# A nanobody against a RelE/StbE family toxin

A phenylalanine stands out from a helix of the target, its ring flanked by charged and polar side chains. The protein is a RelE/StbE family mRNA interferase, a type II toxin-antitoxin system toxin from Pseudobdellovibrionaceae.

Target sequence: MWDVFEKKSAVKNIDKLPPSILEKYEFWKSVVQVSGTEGLKAFSGFKDHALKGEWKGFRSSYLNDAFRVIYQIERNEVRIFVIDVNHHDYRRK

Starting nanobody: QVQLVESGGGLVQAGGSLRLSCAASGNIDNIKMMGWYRQTPGSQRELVATIFGSNLDNAGNTNYVDSVKGRFTISGDNAKNTVYLQMSSLKPEDTAVYYCNLLKRIPGSPKNEAYWGQGTQVTVSS

Both chains are numbered sequentially, without an antibody numbering scheme. All structures and binding outcomes here are predicted, and none is measured.

The phenylalanine is the target's F27, and the binder's L47, T50 and N63 initially gather around it. The binder's framework also covers the target's V34, A42 and F43, while CDR3 reaches toward D3, E6, E26 and K29. Each candidate is compared with the reference, the best design so far.

## CDR2 and CDR3 along the helix

The first candidate carries three mutations: R to N at position 105, P to S at 110 and N to T at 112. With these introduced, predicted affinity holds steady. The binder gives up hydrogen bonds to the target's E26 and K29, and position 110 loosens against E6. Those contacts appear dispensable here, and the starting design remains the reference.

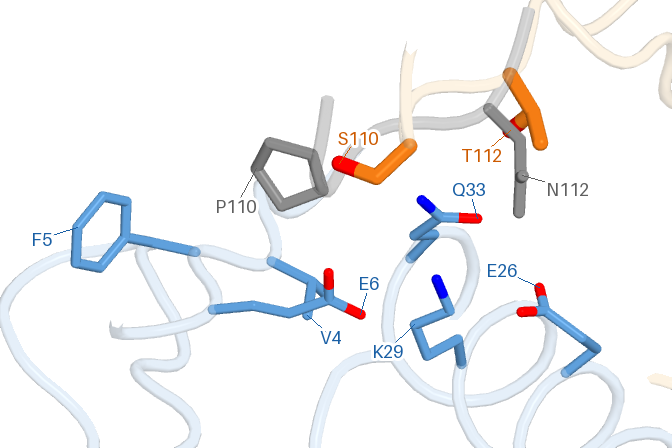
P to S at 110 and N to T at 112 near the target's E6, E26, K29 and Q33, with old side chains gray, new ones orange and target residues blue. These views use one predicted model apiece and draw its polar contacts as dashes; the text goes by what most predictions agree on, which may be fewer bonds.

For predicted binding, T to V at position 50, F to L at 52 and P to V at 110 are together neutral. Valine lies against the target's F27 as threonine does, and leucine keeps E23 while trading E26 for F27. The binder's N61 gains a hydrogen bond to E23, but position 110 slackens. Gains and losses may cancel, and the reference stands.

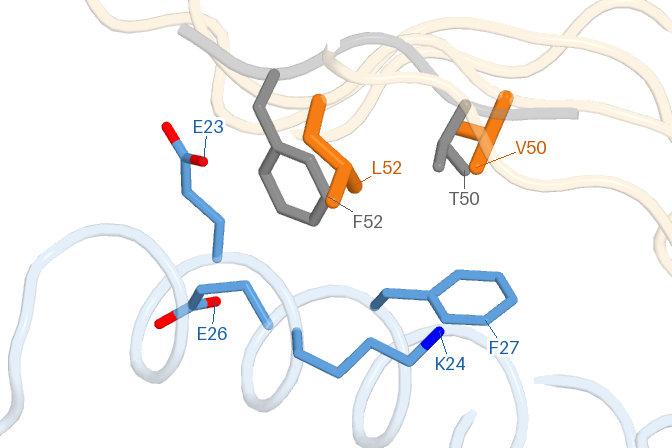
F to L at 52 and T to V at 50, beside the target's E23, E26 and F27.

Once M to L at position 33, F to A at 52, N to V at 112 and A to D at 114 are adopted, the binder is predicted to bind more tightly. The pose shifts as position 52 lets go of the target's E23 and E26. The binder's V112 trades a hydrogen bond to E26 for packing on M1 and Q33, and D114 also meets M1. Its K32 now bonds to the target's S30, and its L103 reaches V34. No single mutation can take the credit, and all four enter the reference.

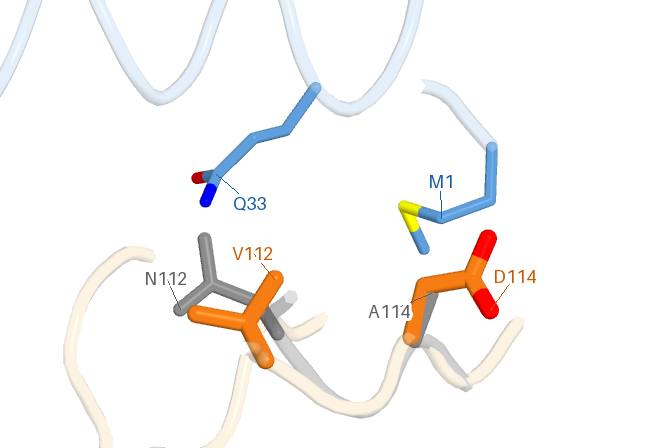
N to V at 112 and A to D at 114 near the target's M1 and Q33, with the old binder laid onto the new pose.

With A to F at position 52, predicted affinity falls sharply. The binder's alanine has no lasting target contact, yet restoring the ring leaves no reliable model of the complex. Since the starting design accommodates phenylalanine, the likely problem is its bulk in the shifted arrangement. Alanine stays.

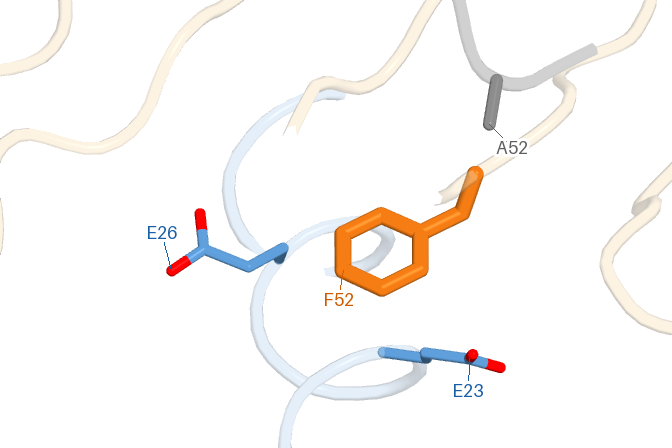
A to F at 52, beside the target's E23 and E26.

Reverting the other three, L to M at position 33, V to N at 112 and D to A at 114, is detrimental to predicted binding. The pose moves again. The binder's M33 settles on the target's E26 and F27, and N112 bonds to E26 and Q33. However, positions 112 and 114 leave the target's M1, K32 loses its bonds to E26 and S30, and L103 leaves V34. Alanine at 52 alone therefore does not seem to explain the earlier gain, and the reference is kept.

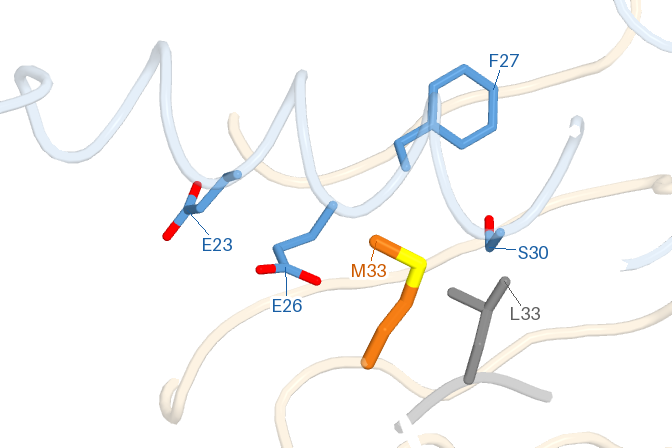
L to M at 33, near the target's E23, E26, F27 and S30.

## The polar patch from E26 to Q33

Once K to P at position 32, T to L at 50 and K to H at 111 are made, the binder is expected to bind far more loosely. No dependable pose emerges. Proline cannot reproduce the binder's K32 salt bridge to the target's E26 or its hydrogen bond to S30, and leucine may crowd F27. Either could contribute, and the set is dropped.

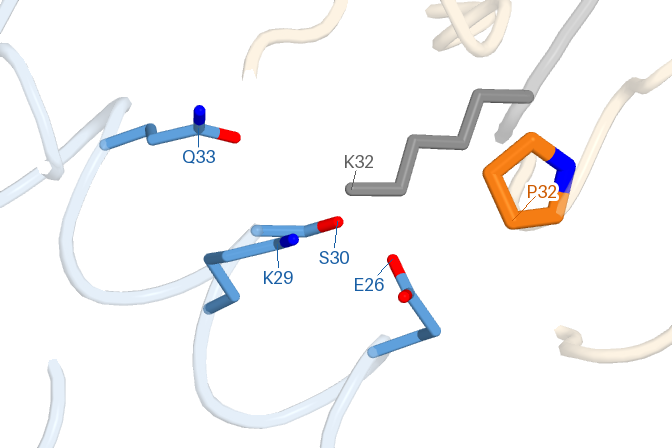
K to P at 32, facing the target's E26, K29, S30 and Q33.

With T to V at position 50, N to M at 101, K to R at 111 and V to I at 112, computed affinity drops steeply. The binder has no convincing placement. In the reference, which is retained, N101 and K111 only graze the target, while T50 meets its F27 and V112 its M1 and Q33. These contacts do not identify a culprit.

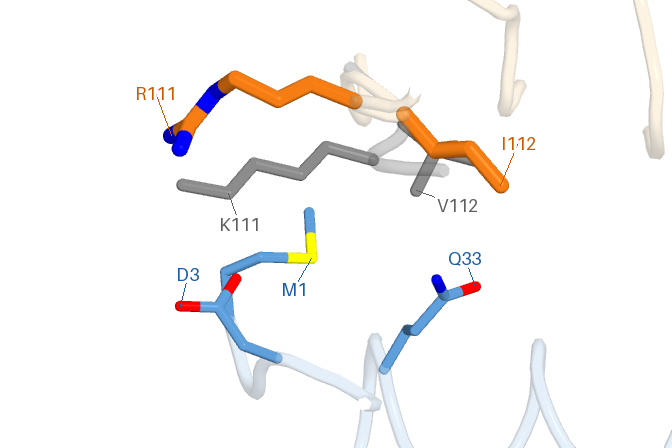
V to I at 112 and K to R at 111 near the target's M1, D3 and Q33, with the variant laid onto the earlier pose.

As far as predicted binding goes, V to R at position 112 is beneficial. Arginine leaves the target's M1 and both packs against and hydrogen-bonds to S30 and Q33. A long chain tipped with hydrogen-bond donors plausibly suits this polar surface. As the pose shifts, the binder's L33 closes onto the target's E26 and F27 and its R45 regains a backbone hydrogen bond to S35, although K32 and L103 lose contacts. This becomes the reference.

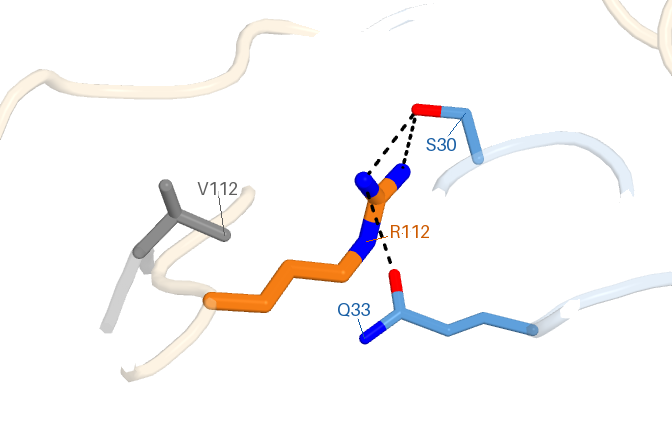
V to R at 112 beside the target's S30 and Q33, with the old binder laid onto the new pose.

Once R to Y at position 112 is adopted, modelled binding is much looser. No trustworthy complex forms. A rigid ring with one hydroxyl probably cannot span the target's S30 and Q33 as arginine does, so arginine stays.

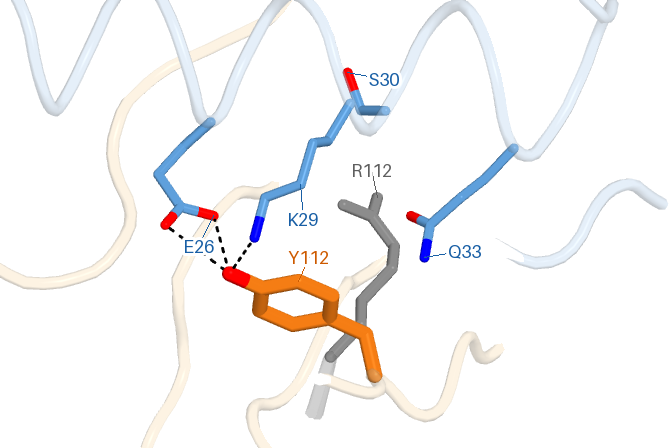
R to Y at 112, near the target's E26, K29, S30 and Q33.

## Around the F27 ring

With L to V at position 33, predicted affinity falls a long way. The shorter side chain still meets the target's E26 but no longer reaches F27. The binder's R45 also loses the target's S35, and its D66 loses F43. New CDR3 contacts with the target's E6 apparently cannot compensate. Reach seems to matter here, and leucine is kept.

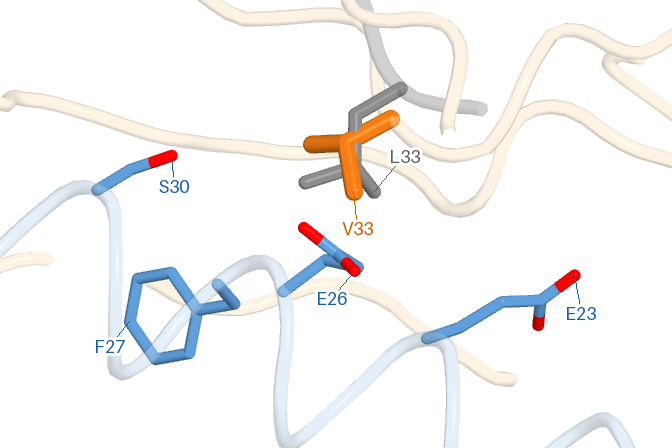
L to V at 33, near the target's E23, E26, F27 and S30.

Combining L to I at position 33, T to V at 50, L to T at 103 and R to Y at 112 is strongly detrimental to predicted binding. The pose is unresolved. Tyrosine at 112 is already damaging alone, presumably through lost bonds to the target's S30 and Q33, so little can be learned about its companions. None is carried forward.

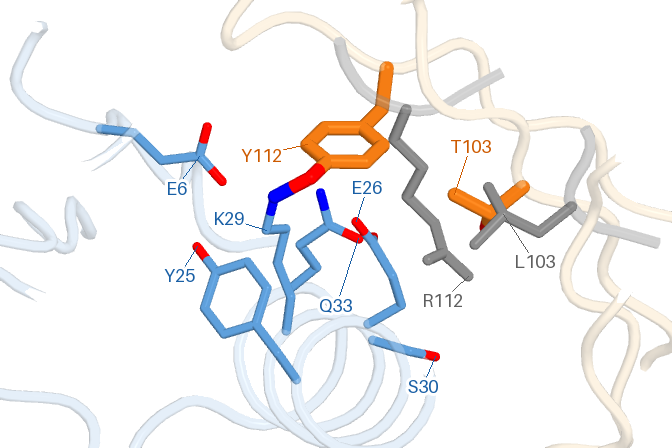
R to Y at 112 and L to T at 103, near the target's E26, K29, S30 and Q33.

Once T to V at position 50 is adopted alone, the binder is predicted to bind more tightly. Threonine only brushes the target's F27 in this pose, whereas valine packs against it. The two are similar in shape, but a methyl likely suits the aromatic ring better than a hydroxyl. The binder's R112 also gains a hydrogen bond to the backbone of the target's E26. Valine joins the reference, with a benefit that the earlier combinations do not reveal.

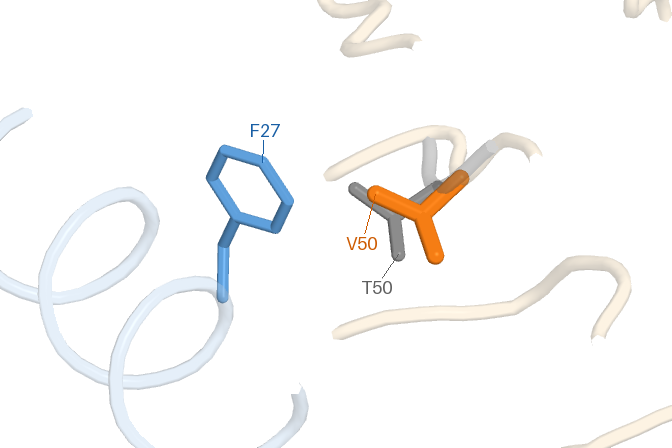
T to V at 50, beside the target's F27.

## CDR3 and its neighbours on the helix

With L to I at position 33, V to I at 50, G to Q at 108 and R to K at 112, expected affinity falls sharply. No credible pose is found. In the reference, the binder's R112 forms a salt bridge with the target's E26 and bonds to its backbone, S30 and Q33, despite lying near the like charge of K29. Lysine may be unable to sustain this network, but both isoleucines also alter side chains that meet F27. The set is discarded.

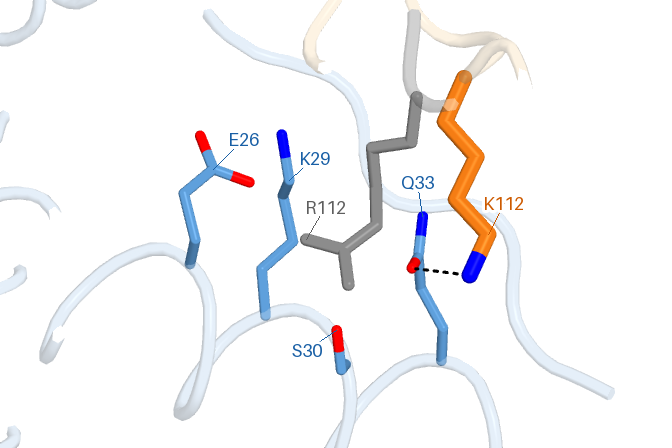
R to K at 112, near the target's E26, K29, S30 and Q33.

For predicted binding, V to T at position 50, R to Y at 112 and D to E at 114 are severely detrimental. The complex cannot be modelled with confidence. The first two undo favorable choices against the target's F27 and its polar patch, obscuring any effect at 114, where the binder only skims Q33. The reference holds.

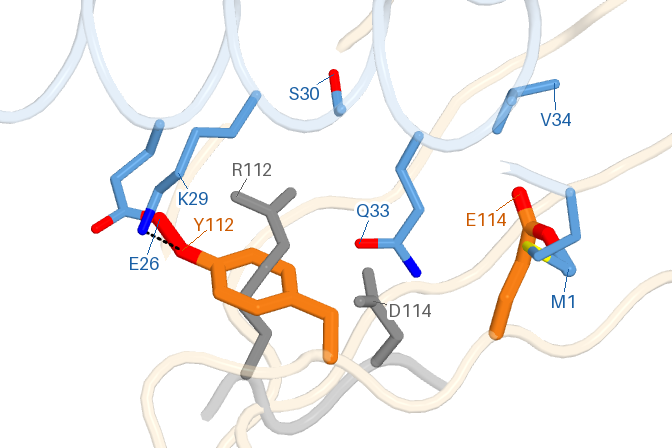
R to Y at 112 and D to E at 114, near the target's M1, E26, S30 and Q33.

Once L to F at position 103, G to N at 108 and R to K at 112 are in place, computed binding is far looser. Lysine rests on the target's Q33 without any of arginine's polar bonds, while the binder's F103 and N108 make only glancing contacts. Positive charge alone seems insufficient, although lysine is not tested in isolation. The reference is unchanged.

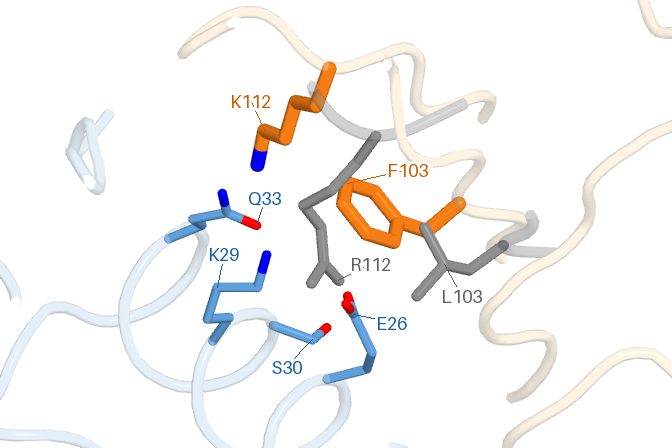
R to K at 112 and L to F at 103, near the target's E26, K29, S30 and Q33.

With R to S at position 112, predicted affinity drops heavily. The binder finds no reliable placement. Serine can hydrogen-bond, but it is uncharged and probably too short to link the target's E26, S30 and Q33. Arginine is retained.

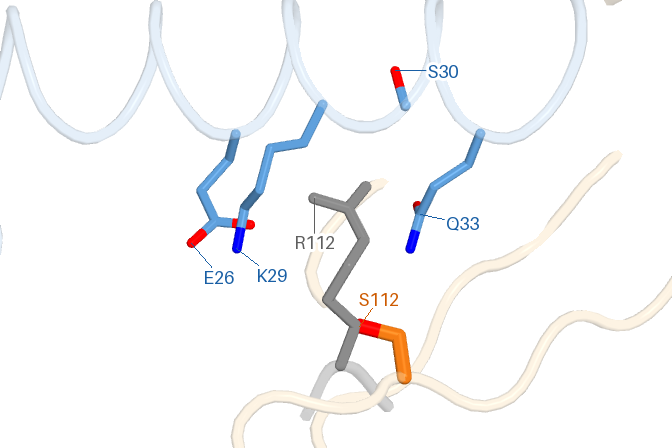
R to S at 112, near the target's E26, K29, S30 and Q33.

As for predicted binding, L to M at position 33, N to Y at 55 and P to F at 110 are together beneficial. Methionine preserves leucine's packing on the target's E26 and F27, and tyrosine lightly touches E23. Where proline only grazes the target's E6 and K29, phenylalanine packs on V11. That hydrophobic contact is a plausible contributor, but the gain belongs to the group, which enters the reference.

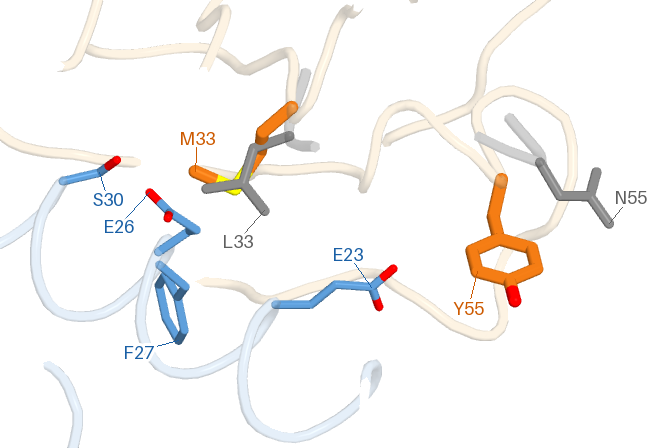
L to M at 33 and N to Y at 55, near the target's E23, E26, F27 and S30.

Once R to P at position 112 is adopted, the binder is expected to bind much more loosely. No dependable pose remains. Proline offers no donor to the target's E26, S30 or Q33 and may also distort the loop, so the reference stays.

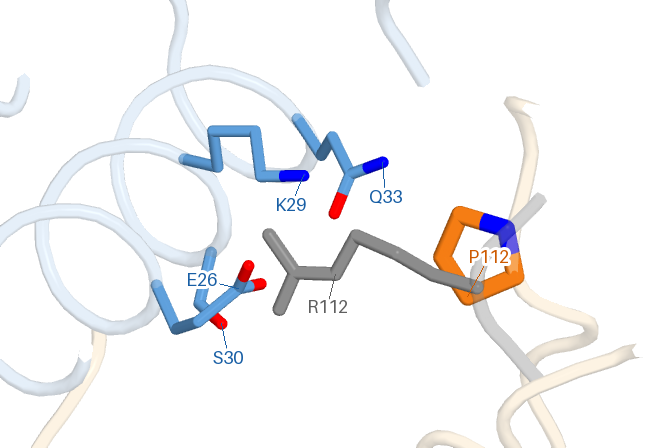
R to P at 112, near the target's E26, K29, S30 and Q33.

## The whole interface

The best design has a confidently modelled interface and is predicted to bind far better than the start. It carries T to V at position 50, F to A at 52, N to Y at 55, P to F at 110, N to R at 112 and A to D at 114. Position 33 is back to methionine.

Final nanobody: QVQLVESGGGLVQAGGSLRLSCAASGNIDNIKMMGWYRQTPGSQRELVAVIAGSYLDNAGNTNYVDSVKGRFTISGDNAKNTVYLQMSSLKPEDTAVYYCNLLKRIPGSFKREDYWGQGTQVTVSS

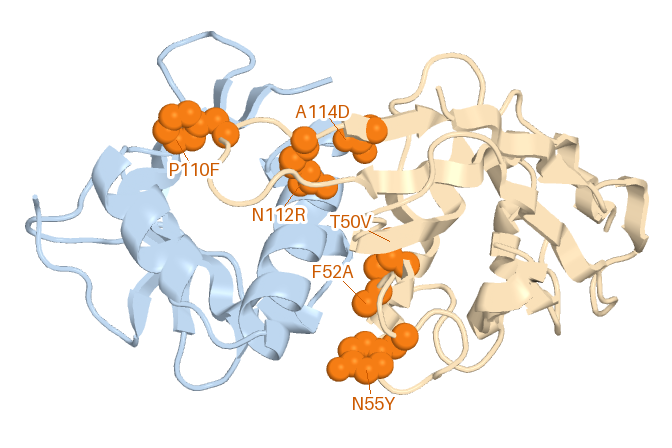
The whole final complex, with the target pale blue, the binder pale orange and side chains that differ from the start as orange spheres.

The predictions favor a binder that encloses the target's F27 with nonpolar side chains: valine at 50, and leucine or methionine at 33, alongside framework L47. At 112 they favor arginine, whose length and branched, charged tip can join the target's E26, S30 and Q33. A small residue suits 52 in this pose. Phenylalanine at 110, against the target's V11, and tyrosine at 55 are supported only as part of a group, as is aspartate at 114.

The framework supplies the rest, though no mutation tests it. The binder's Y37 and W116 cover the target's V34, its V65 lies on A42 and F43, and its R45, N63 and D66 hydrogen-bond to S35, K24 and the A42 to S44 stretch, respectively.

In this arrangement the predictions argue against valine at 33, phenylalanine at 52, and tyrosine, serine or proline at 112. Lysine at 112 also looks unfavorable, though only combinations test it.